Nanobody interface with a Balneolaceae phosphoribosyltransferase domain

The target is a phosphoribosyltransferase domain-containing protein from Balneolaceae, possibly a single domain of it. The site spans parts of two helices and the neighbouring strand and loops.

Target sequence: MKLSDHEHAVCTSCLNEKFEEAWSRKSFSSSGVLLPEGITIQHALWNFDKGGHLQELLHQLKYNRLTGVGVDLGRQLGKSLLRNSLFTERIKSEKVTLIPVPLHAKKRRMRGYNQAFHIAKGVSEVTGLHIIKQDAVLRNKNTSTQTGFSIEKRRKNIEGAFDVVSISAIEDAVCVIVDDVFTTGATTFELAANLKKAGSKEIIIATVAQA

Starting nanobody (VHH): EVQLVESGGGLVQPGGSLRLSCAASGRTSSIAAMAWYRQAPGKGRELVAGIYRGGITGYADSVKGRFTISRDNAKNTLYLQMNSLRPEDTAVYYCAAKLFGEGPVKLRDPNSFSYWGQGTLVTVSS

This is the structural model for those sequences.
């Protein structure tokens, strides 16, 4: 049963009964992945159920502009972060900024919709944490079309995929990267490296799902 | 726009208790974080305690275990329960707030907060 796009997206208690929680107060990484220097917590709300209802929900969110569903999922993620003492203890008395993973610049101009932003909005509404302005961190390079490049050029192209345009909300802050799904960490780790270069004190990854 | 009005200050003997209140009005649904600051004569403003909308709190080391910050969202009121008061707690206490969209908060940095009350005096003396 699905509800509307406010408090009426899918019943959140039904989702928690249907989907397996991933995060734990016993582990800094819910997926067990070794975290690069500067990333202290990787937190996912649910384990990804490949081919299942969670995969379908996240696919619809990404491609069908279900902004209210995104906010509802973000509220659930935010509630889980508030229950995770590893998270709450590390952000006490800190400057904290939520960083939704930006869309590639081309896709942003074409569709203007970023599901990670709406997830971050839900997290923000529950926690009170600040969301960075959408133009403060940009995704400027097309990593999917680098035909003919050497291995070194391909590495450089990925390494410079994000550009931190405004550092005021990032410098000396705990930055919480927000996205829908954590897989290998390639995208979030690259964003984290750019935030660290911009002066971030600490980086936390928070996603709705992990695969 | 948010307006903040503190109350509950007064004269109290060492070891006593006071409860400060800060009534918020205006765009209160947009408040992301609130805090109590204090300023003793001849000193700068310092954090006492802060609270994010989600309930995450931070305290100055000097007040941990004695003071408790809380917020009643239905009444749009911030509280500071002050127990085991000491003469060094004597100060003007200020309520501060930050709205969503006005940048991040570092609780210990008074420049993080955009809205301030006029203060309420607490005097602890024997």
């Amino acid at each position: 049963m699905k509800l509307s796009d406010h408090e009426h997206a899918v019943c959140t208690s039904c989702l928690n009964e249907k989907f397996e929680e991933a995060w734990s107060r016993k582990s800094f990484s819910s997926s067990g992945v070794l975290l690069p220097e500067g990333i202290t917590i990787q937190h996912a709300l649910w384990n990804f159920d490949k081919g299942g209802h969670l995969q379908e929900l996240l696919h619809q969110l990404k491609y069908n502009r279900l902004t209210g569903v995104g906010v509802d999922l973000g509220r659930q993620l935010g509630k889980s972060l508030l229950r995770n003492s590893l998270f709450t203890e590390r952000i006490k008395s800190e400057k904290v900024t939520l960083i939704p993973v930006p869309l590639h610049a081309k896709k942003r101009r074409m569709r203007g919709y970023n599901q990670a932003f709406h997830i971050a909005k839900g997290v923000s509404e529950v926690t009170g944490l600040h969301i960075i302005k959408q133009d403060a961190v940009l995704r400027n390079k097309n990593t999917s079309t680098q035909t003919g490049f050497s291995i070194e050029k391909r590495r450089k192209n990925i390494e410079g995929a994000f550009d931190v345009v405004s550092i005021s909300a990032i410098e000396d802050a705990v930055c919480v990267i927000v996205d829908d799904v954590f897989t290998t960490g390639a995208t979030t780790f690259e964003l984290a490296a750019n935030l660290k270069k911009a002066g971030s004190k600490e980086i936390i990854i928070a996603t709705v799902a992990q695969a | 726009e948010v307006q903040l009005v503190e109350s509950g200050g007064g004269l109290v003997q060492p070891g006593g208790s006071l409860r400060l209140s800060c009534a918020a009005s205006g765009r209160t649904s947009s408040i992301a974080a609130m805090a109590w600051y204090r300023q003793a004569p001849g000193k700068g403003r310092e954090l006492v305690a802060g609270i994010y909308r989600g309930g995450i709190t931070g305290y100055a080391d000097s007040v941990k275990g004695r003071f408790t910050i809380s917020r009643d969202n239905a009444k749009n009121t911030l509280y500071l329960q002050m127990n085991s008061l000491r003469p060094e707690d004597t100060a003007v206490y200020y309520c501060a707030a930050k709205l969503f969209g006005e940048g991040p908060v570092k609780l210990r940095d008074p420049n993080s907060f955009s809205y301030w009350g006029q203060g309420t005096l607490v005097t602890v003396s024997s």

Residues are numbered sequentially along each chain, without an antibody scheme. No binder here has been made or assayed; all structures and binding effects are computed.

In the starting model, the binder's Ala32, in CDR1, rests against target Gly128. In CDR2, Tyr52, Arg53 and Gly54 hydrogen-bond to the target backbone, while Ile56 covers a largely hydrophobic helical patch. CDR3 contributes Phe100, Pro104, Lys106 and Leu107. All replacements are in the binder, and each design is compared with the parent sequence, meaning the best one up to that point.

Design 1. Ala32Gln with Gly58Ser, and the predicted consequence for complex formation: a large loss. In the parent sequence, Ala32 lies against target Gly128, and Gly58 in CDR2 grazes target Ser93. The variant has no reliable placement on the target. Added bulk at either position may be responsible, but the effects cannot be separated. Neither replacement is kept.

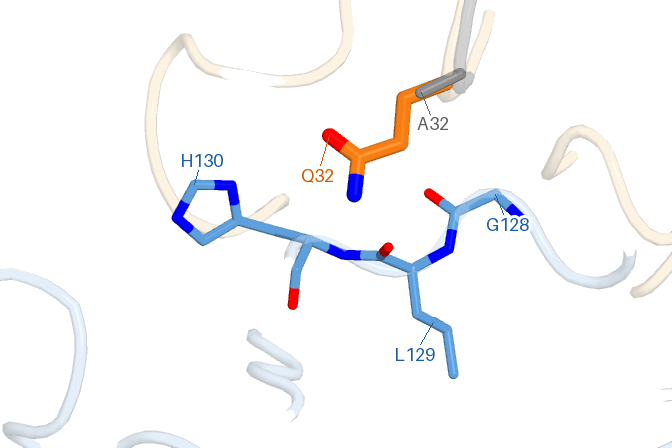
Ala32Gln laid onto the parent's pose, with the old side chain gray, the new one orange, and target Gly128, Leu129 and His130 blue. In every panel, a dashed line is a polar contact in that particular model; some don't hold up in repeat predictions, and the text doesn't count them.

Design 2. Our model estimates that Tyr52Arg greatly diminishes binding. Tyr52 hydrogen-bonds to the backbone of target Glu94 and leans on target Leu129, whereas the arginine variant forms no convincing complex. A flexible, charged side chain is probably a poor substitute for a ring beside this hydrophobic surface. The parent sequence stands.

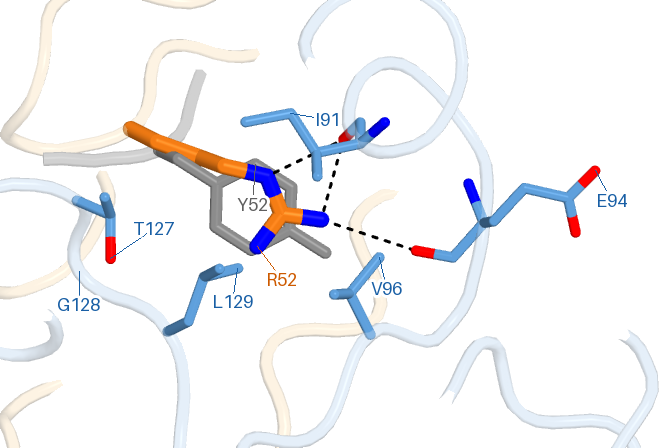
Tyr52Arg among target Ile91, Glu94, Val96 and Leu129.

Design 3. Under Gly101Asn and Pro104Tyr, both in CDR3, predicted binding is far worse. Gly101 has no lasting target contact, but Pro104 nestles among target Lys95, His130 and Ala169. The variant's position is uncertain. Tyrosine may be too large for that recess, or losing glycine or proline may reshape the loop. Both replacements are dropped.

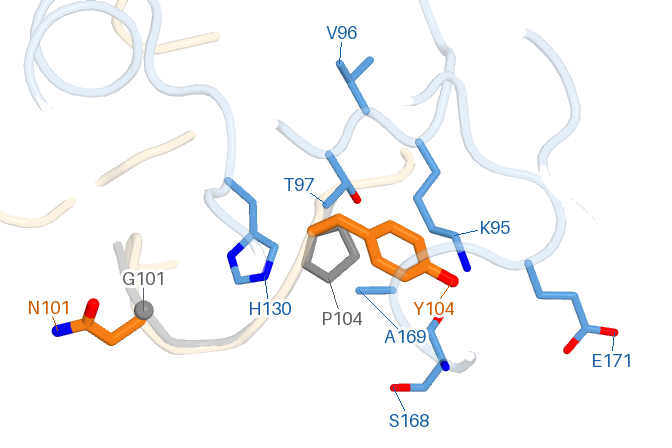
Pro104Tyr and Gly101Asn laid onto the parent's pose, with target Lys95, Thr97, His130 and Ala169.

Design 4. Gly54Tyr and its computed effect on complex formation: a large loss. The backbone of Gly54 hydrogen-bonds to that of target Thr127, and with tyrosine no dependable pose emerges. Having no side chain, glycine probably lets the main chains approach closely and allows a turn that other residues resist. Gly54 stays.

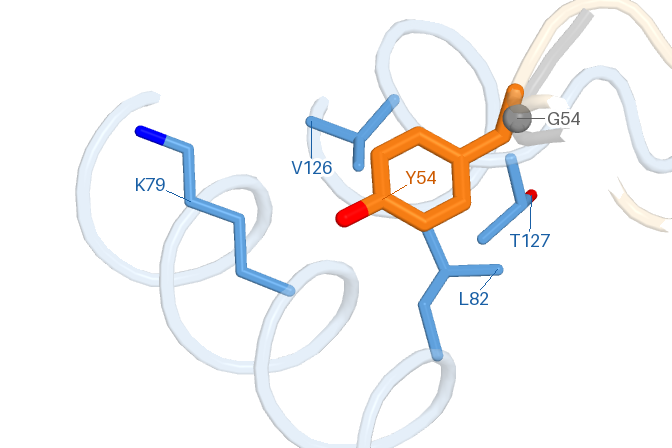
Gly54Tyr laid onto the parent's pose, near target Lys79, Leu82, Val126 and Thr127.

Design 5. Our model estimates that Ile56Phe with Phe100Leu sharply weakens binding. In the parent sequence, Ile56 covers target Leu82, Thr88 and Ile91, while Phe100 lies over target Ser124 and Gly128. The variant cannot be placed with confidence. Both positions remain hydrophobic, which suggests that shape matters at one or both. The pair is discarded.

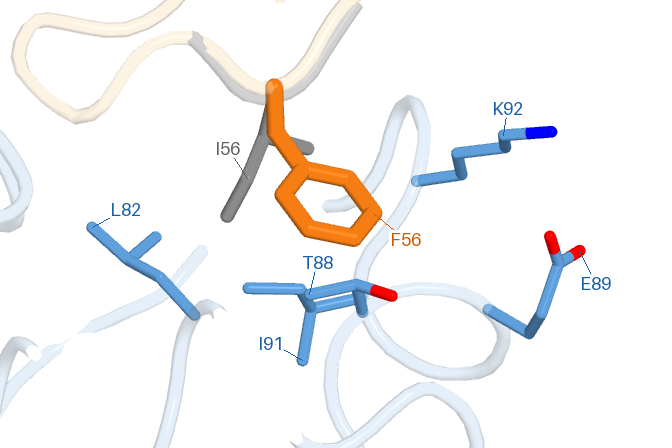
Ile56Phe laid onto the parent's pose, facing target Leu82, Thr88, Ile91 and Lys92.

Design 6. Under Tyr59Leu and Lys106Arg, modelled binding is worse. Position 59, in CDR2, only brushes target Ser93 with either side chain. Arg106 retains the lysine's packing against target Lys95 and its salt bridge to target Asp172, but brings its positive charge close to that of Lys95. Repulsion is a plausible cause, although Tyr59Leu may contribute. Neither is carried forward.

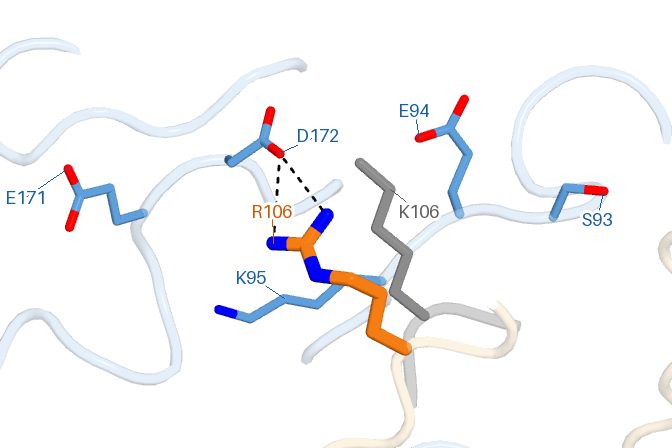
Lys106Arg beside target Glu94, Lys95, Glu171 and Asp172.

Design 7. Phe100Leu with Leu107Phe, and the expected consequence for complex formation: a loss. The nanobody adopts a different pose. Its residue 100 leaves target Ser124 and Gly128 for Thr88, Ile91 and Lys92, while residue 107 gives up target Ser93 and finds no steady partner. The altered CDR3 seems to fit the original arrangement less well, and the parent sequence remains.

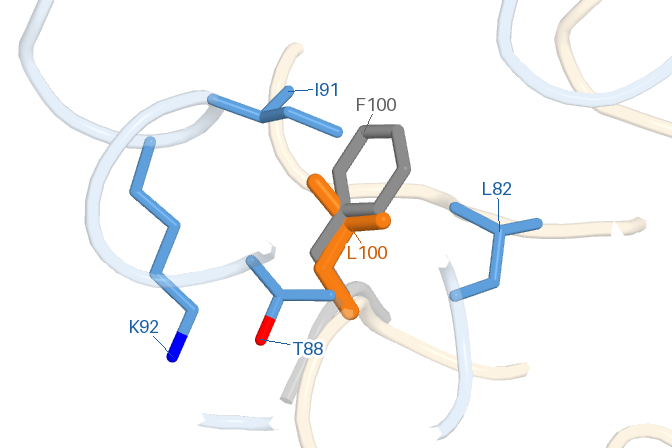
Phe100Leu with target Leu82, Thr88, Ile91 and Lys92, the parent binder laid onto the new pose.

Design 8. Our model estimates that Ile56Phe alone greatly reduces binding. The branched isoleucine fits against target Leu82, Thr88 and Ile91, while the phenylalanine variant has no well-defined pose. The patch probably lacks room for a rigid ring. This replacement could by itself account for the outcome of design 5, and Ile56 is retained.

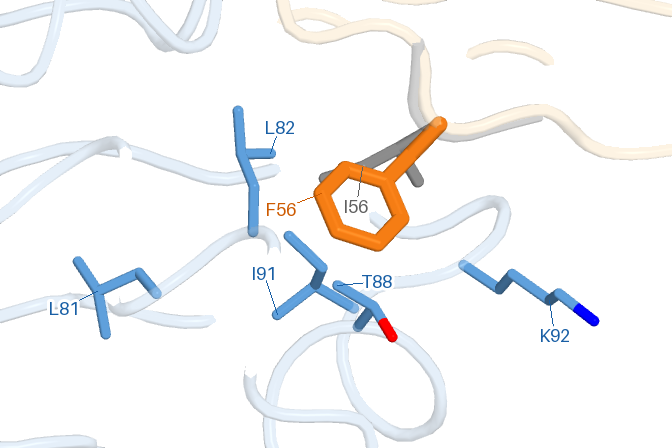
Ile56Phe laid onto the parent's pose, with target Leu81, Leu82, Thr88 and Ile91.

Design 9. Under Gly58Arg and Tyr59Gln, computed binding is far worse. Both original residues merely skim target Ser93, so their contacts do not explain why the variant lacks a reliable pose. As in design 1, position 58 gains a side chain that might disturb CDR2, but neither design isolates it. Both replacements are set aside.

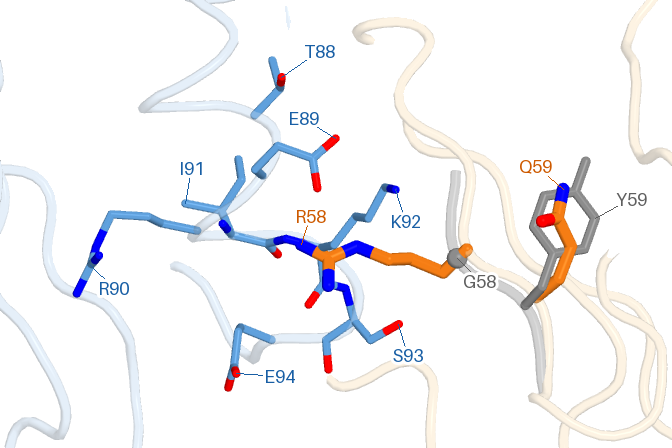
Gly58Arg and Tyr59Gln laid onto the parent's pose, along target Thr88 to Glu94.

Design 10. Ala32Ser and its predicted consequence for complex formation: a large loss. Alanine sits against target Gly128, and adding just a hydroxyl leaves the model without a trustworthy complex. A snug contact with no room or partner for a polar group would fit both this serine and the glutamine of design 1. Ala32 stays.

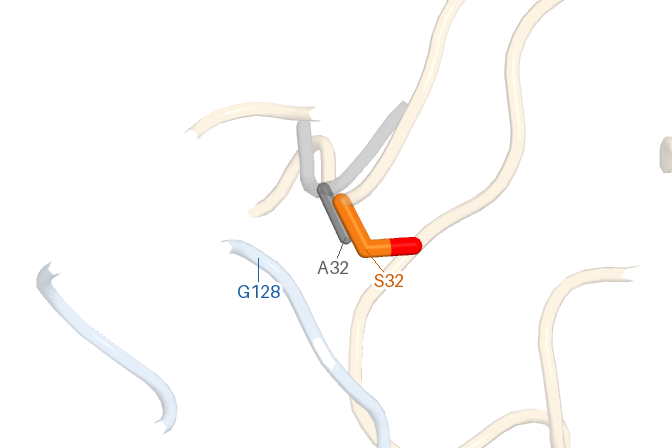
Ala32Ser laid onto the parent's pose, opposite target Gly128.

Design 11. Our model estimates that Arg53Gly with Ile56Tyr strongly diminishes binding. In the parent sequence, Arg53 hydrogen-bonds to the backbone of target Glu125, and Ile56 fills the patch around target Leu82. The variant's contacts cannot be assigned. An aromatic ring at position 56 echoes design 8 and may be explanation enough, leaving the effect of Arg53Gly unknown. Neither is kept.

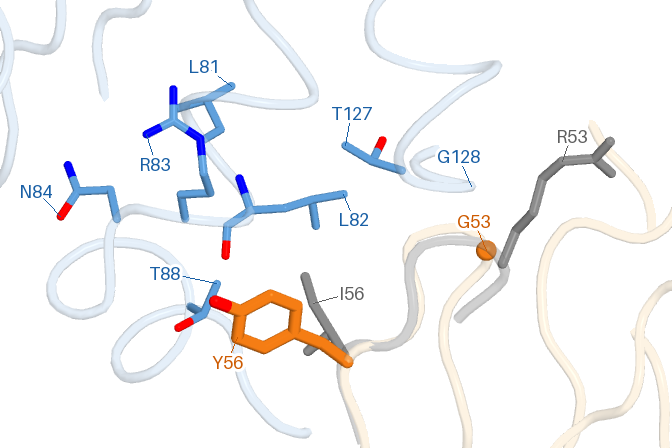
Ile56Tyr and Arg53Gly laid onto the parent's pose, with target Leu82, Thr88, Thr127 and Gly128.

Design 12. Under Arg53Asn and Gly54His, binding is expected to be far worse. The original residues hydrogen-bond to the target backbone at Glu125 and Thr127, respectively, and the variant finds no settled position. Histidine may obstruct the close backbone approach, as proposed for tyrosine in design 4, though the asparagine could also matter. The parent sequence is unchanged.

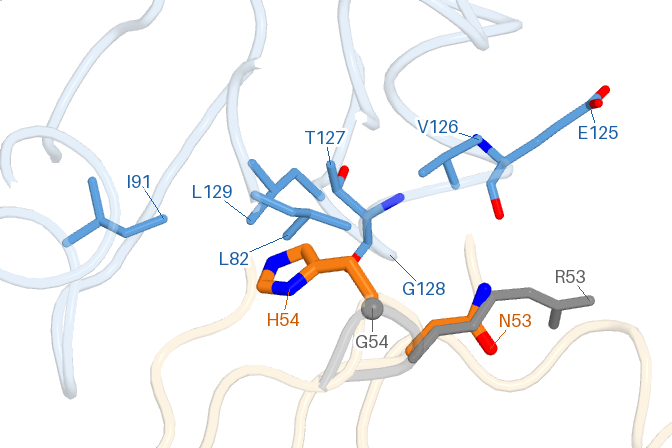
Gly54His and Arg53Asn laid onto the parent's pose, near target Leu82, Glu125, Val126 and Thr127.

Design 13. Phe100Leu with Gly103Ala, and the modelled effect on complex formation: a large loss. Phe100 covers target Ser124 and Gly128, while Gly103 lightly touches target His130. No credible pose is found for the variant. Every design containing Leu100 falls behind, which suggests that a flat ring suits this surface, but each also carries another replacement. Here alanine may restrict the CDR3 turn. Both are dropped.

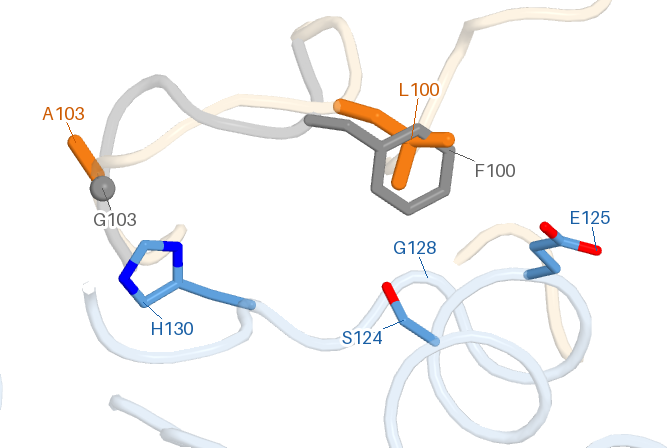
Phe100Leu and Gly103Ala with target Ser124, Glu125, Gly128 and His130.

Design 14. Our model estimates that Tyr52Phe with Arg53Lys greatly boosts binding. Phe52 loses the hydrogen bond to target Glu94 but packs against target Ile91 as well as Leu129. Lys53 gives up the bond to target Glu125 and only skirts the stretch from there to Gly128. Nearby, binder Ile56 gains contact with target Lys92. Closer hydrophobic packing of CDR2 may outweigh the lost hydrogen bonds, although neither replacement can be credited alone. This design becomes the parent sequence.

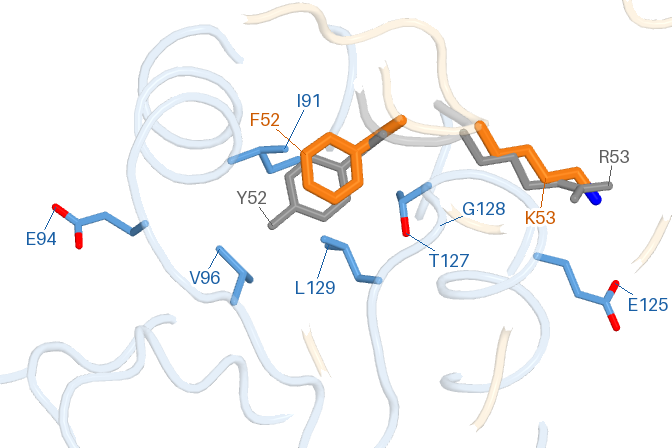
Tyr52Phe and Arg53Lys among target Ile91, Glu94, Glu125 and Leu129.

Design 15. Under Ser114Asn, predicted binding is better. Neither serine nor asparagine at this CDR3 position makes a lasting target contact, so direct contacts do not explain the gain. Elsewhere in the loop, the backbone of Gly103 acquires a hydrogen bond to target His130, possibly through a shift in loop shape. Asn114 joins Phe52 and Lys53 in the parent sequence.

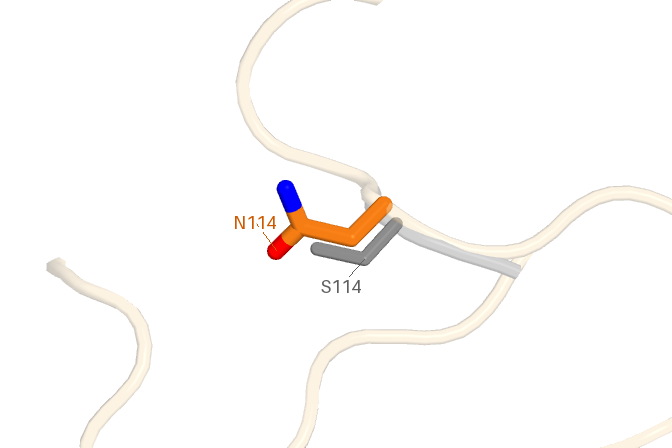
Ser114Asn, with no target residue near enough to be drawn.

Design 16. Pro104Thr with Val105Ile, and the computed consequence for complex formation: a large loss. Thr104 keeps the proline's contacts with target Lys95, His130 and Ala169 and adds Thr97. Ile105, like valine, grazes target Glu94, Lys95 and Val96, and now Gly128 too. However, binder Gly54 loses its backbone hydrogen bond to target Thr127. A less rigid or bulkier CDR3 may shift the nanobody enough to unseat CDR2. Neither replacement is retained.

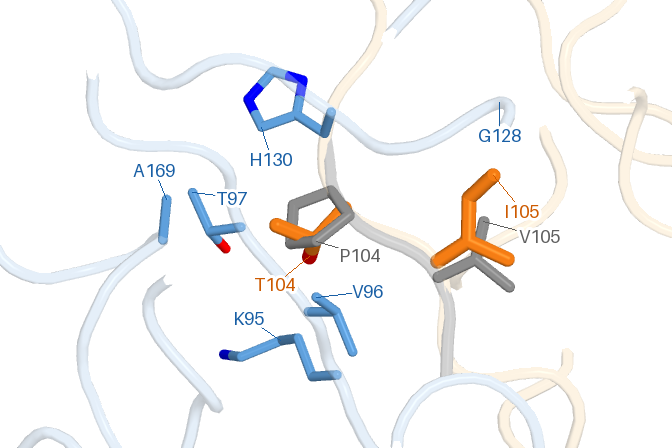
Pro104Thr and Val105Ile with target Lys95, Thr97, Gly128, His130 and Ala169.

Design 17. Our model estimates that Gly54Leu with Lys106Tyr severely diminishes binding. In the current parent sequence, Gly54 forms backbone hydrogen bonds with target Val126 and Thr127, and Lys106 lies along target Glu94 and Lys95. The variant has no reliable pose. Crowding at position 54 would agree with the tyrosine and histidine designs, while the share of Lys106Tyr is unresolved. Both are discarded.

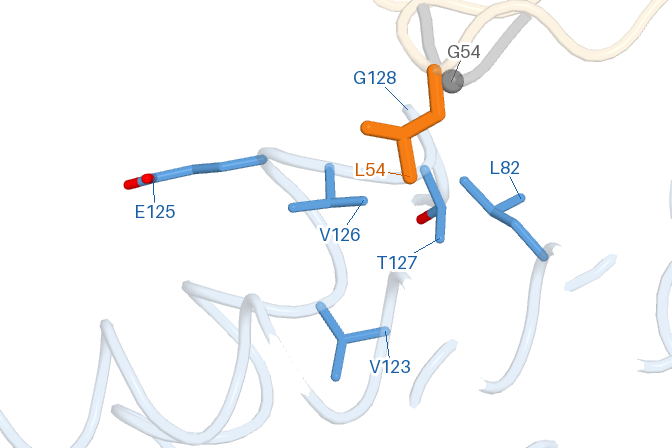
Gly54Leu laid onto the parent's pose, near target Leu82, Val126, Thr127 and Gly128.

The best design overall is design 15, which carries Tyr52Phe, Arg53Lys and Ser114Asn. Its interface is modelled with confidence, and its predicted binding is far better than that of the starting nanobody.

Final sequence: EVQLVESGGGLVQPGGSLRLSCAASGRTSSIAAMAWYRQAPGKGRELVAGIFKGGITGYADSVKGRFTISRDNAKNTLYLQMNSLRPEDTAVYYCAAKLFGEGPVKLRDPNSFNYWGQGTLVTVSS

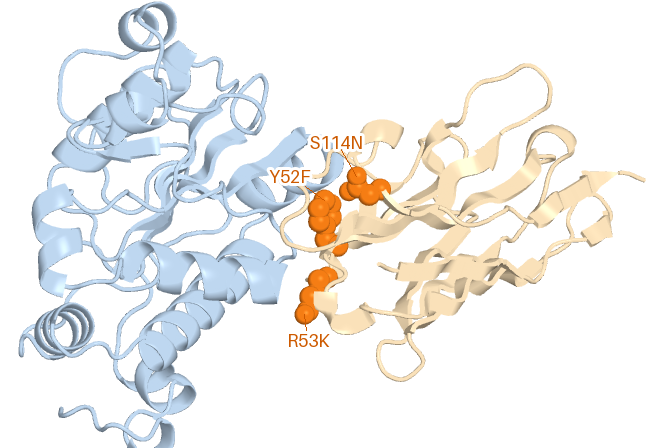
The whole final complex, with the target pale blue, the binder pale orange, and the side chains that differ from the start as orange spheres.

Against this target, the predictions favor a compact, hydrophobic CDR2. Binder position 52 suits an aromatic ring against target Ile91, best as phenylalanine accompanied by Lys53. Position 54 calls for glycine, whose backbone pairs with target Val126 and Thr127. Position 56 suits the branched isoleucine, which covers target Leu82, Thr88, Ile91 and Lys92. In CDR1, the small, nonpolar Ala32 is preferred against target Gly128.

In CDR3, the favored arrangement has Phe100 over target Ser124 and Gly128, Gly103 bonded to target His130, Pro104 among target Lys95, His130 and Ala169, and Lys106 along target Glu94 and Lys95. These preferences are less certain because they rest on paired replacements. Asn114 helps on its own, apparently from outside the interface.

The predictions argue against arginine at binder position 52, bulky side chains at 54, aromatic rings at 56 and polar groups at 32. More tentatively, they also disfavor side chains at 58 and positive charge brought close to target Lys95. Close fit appears to matter more here than side-chain hydrogen bonds or added bulk.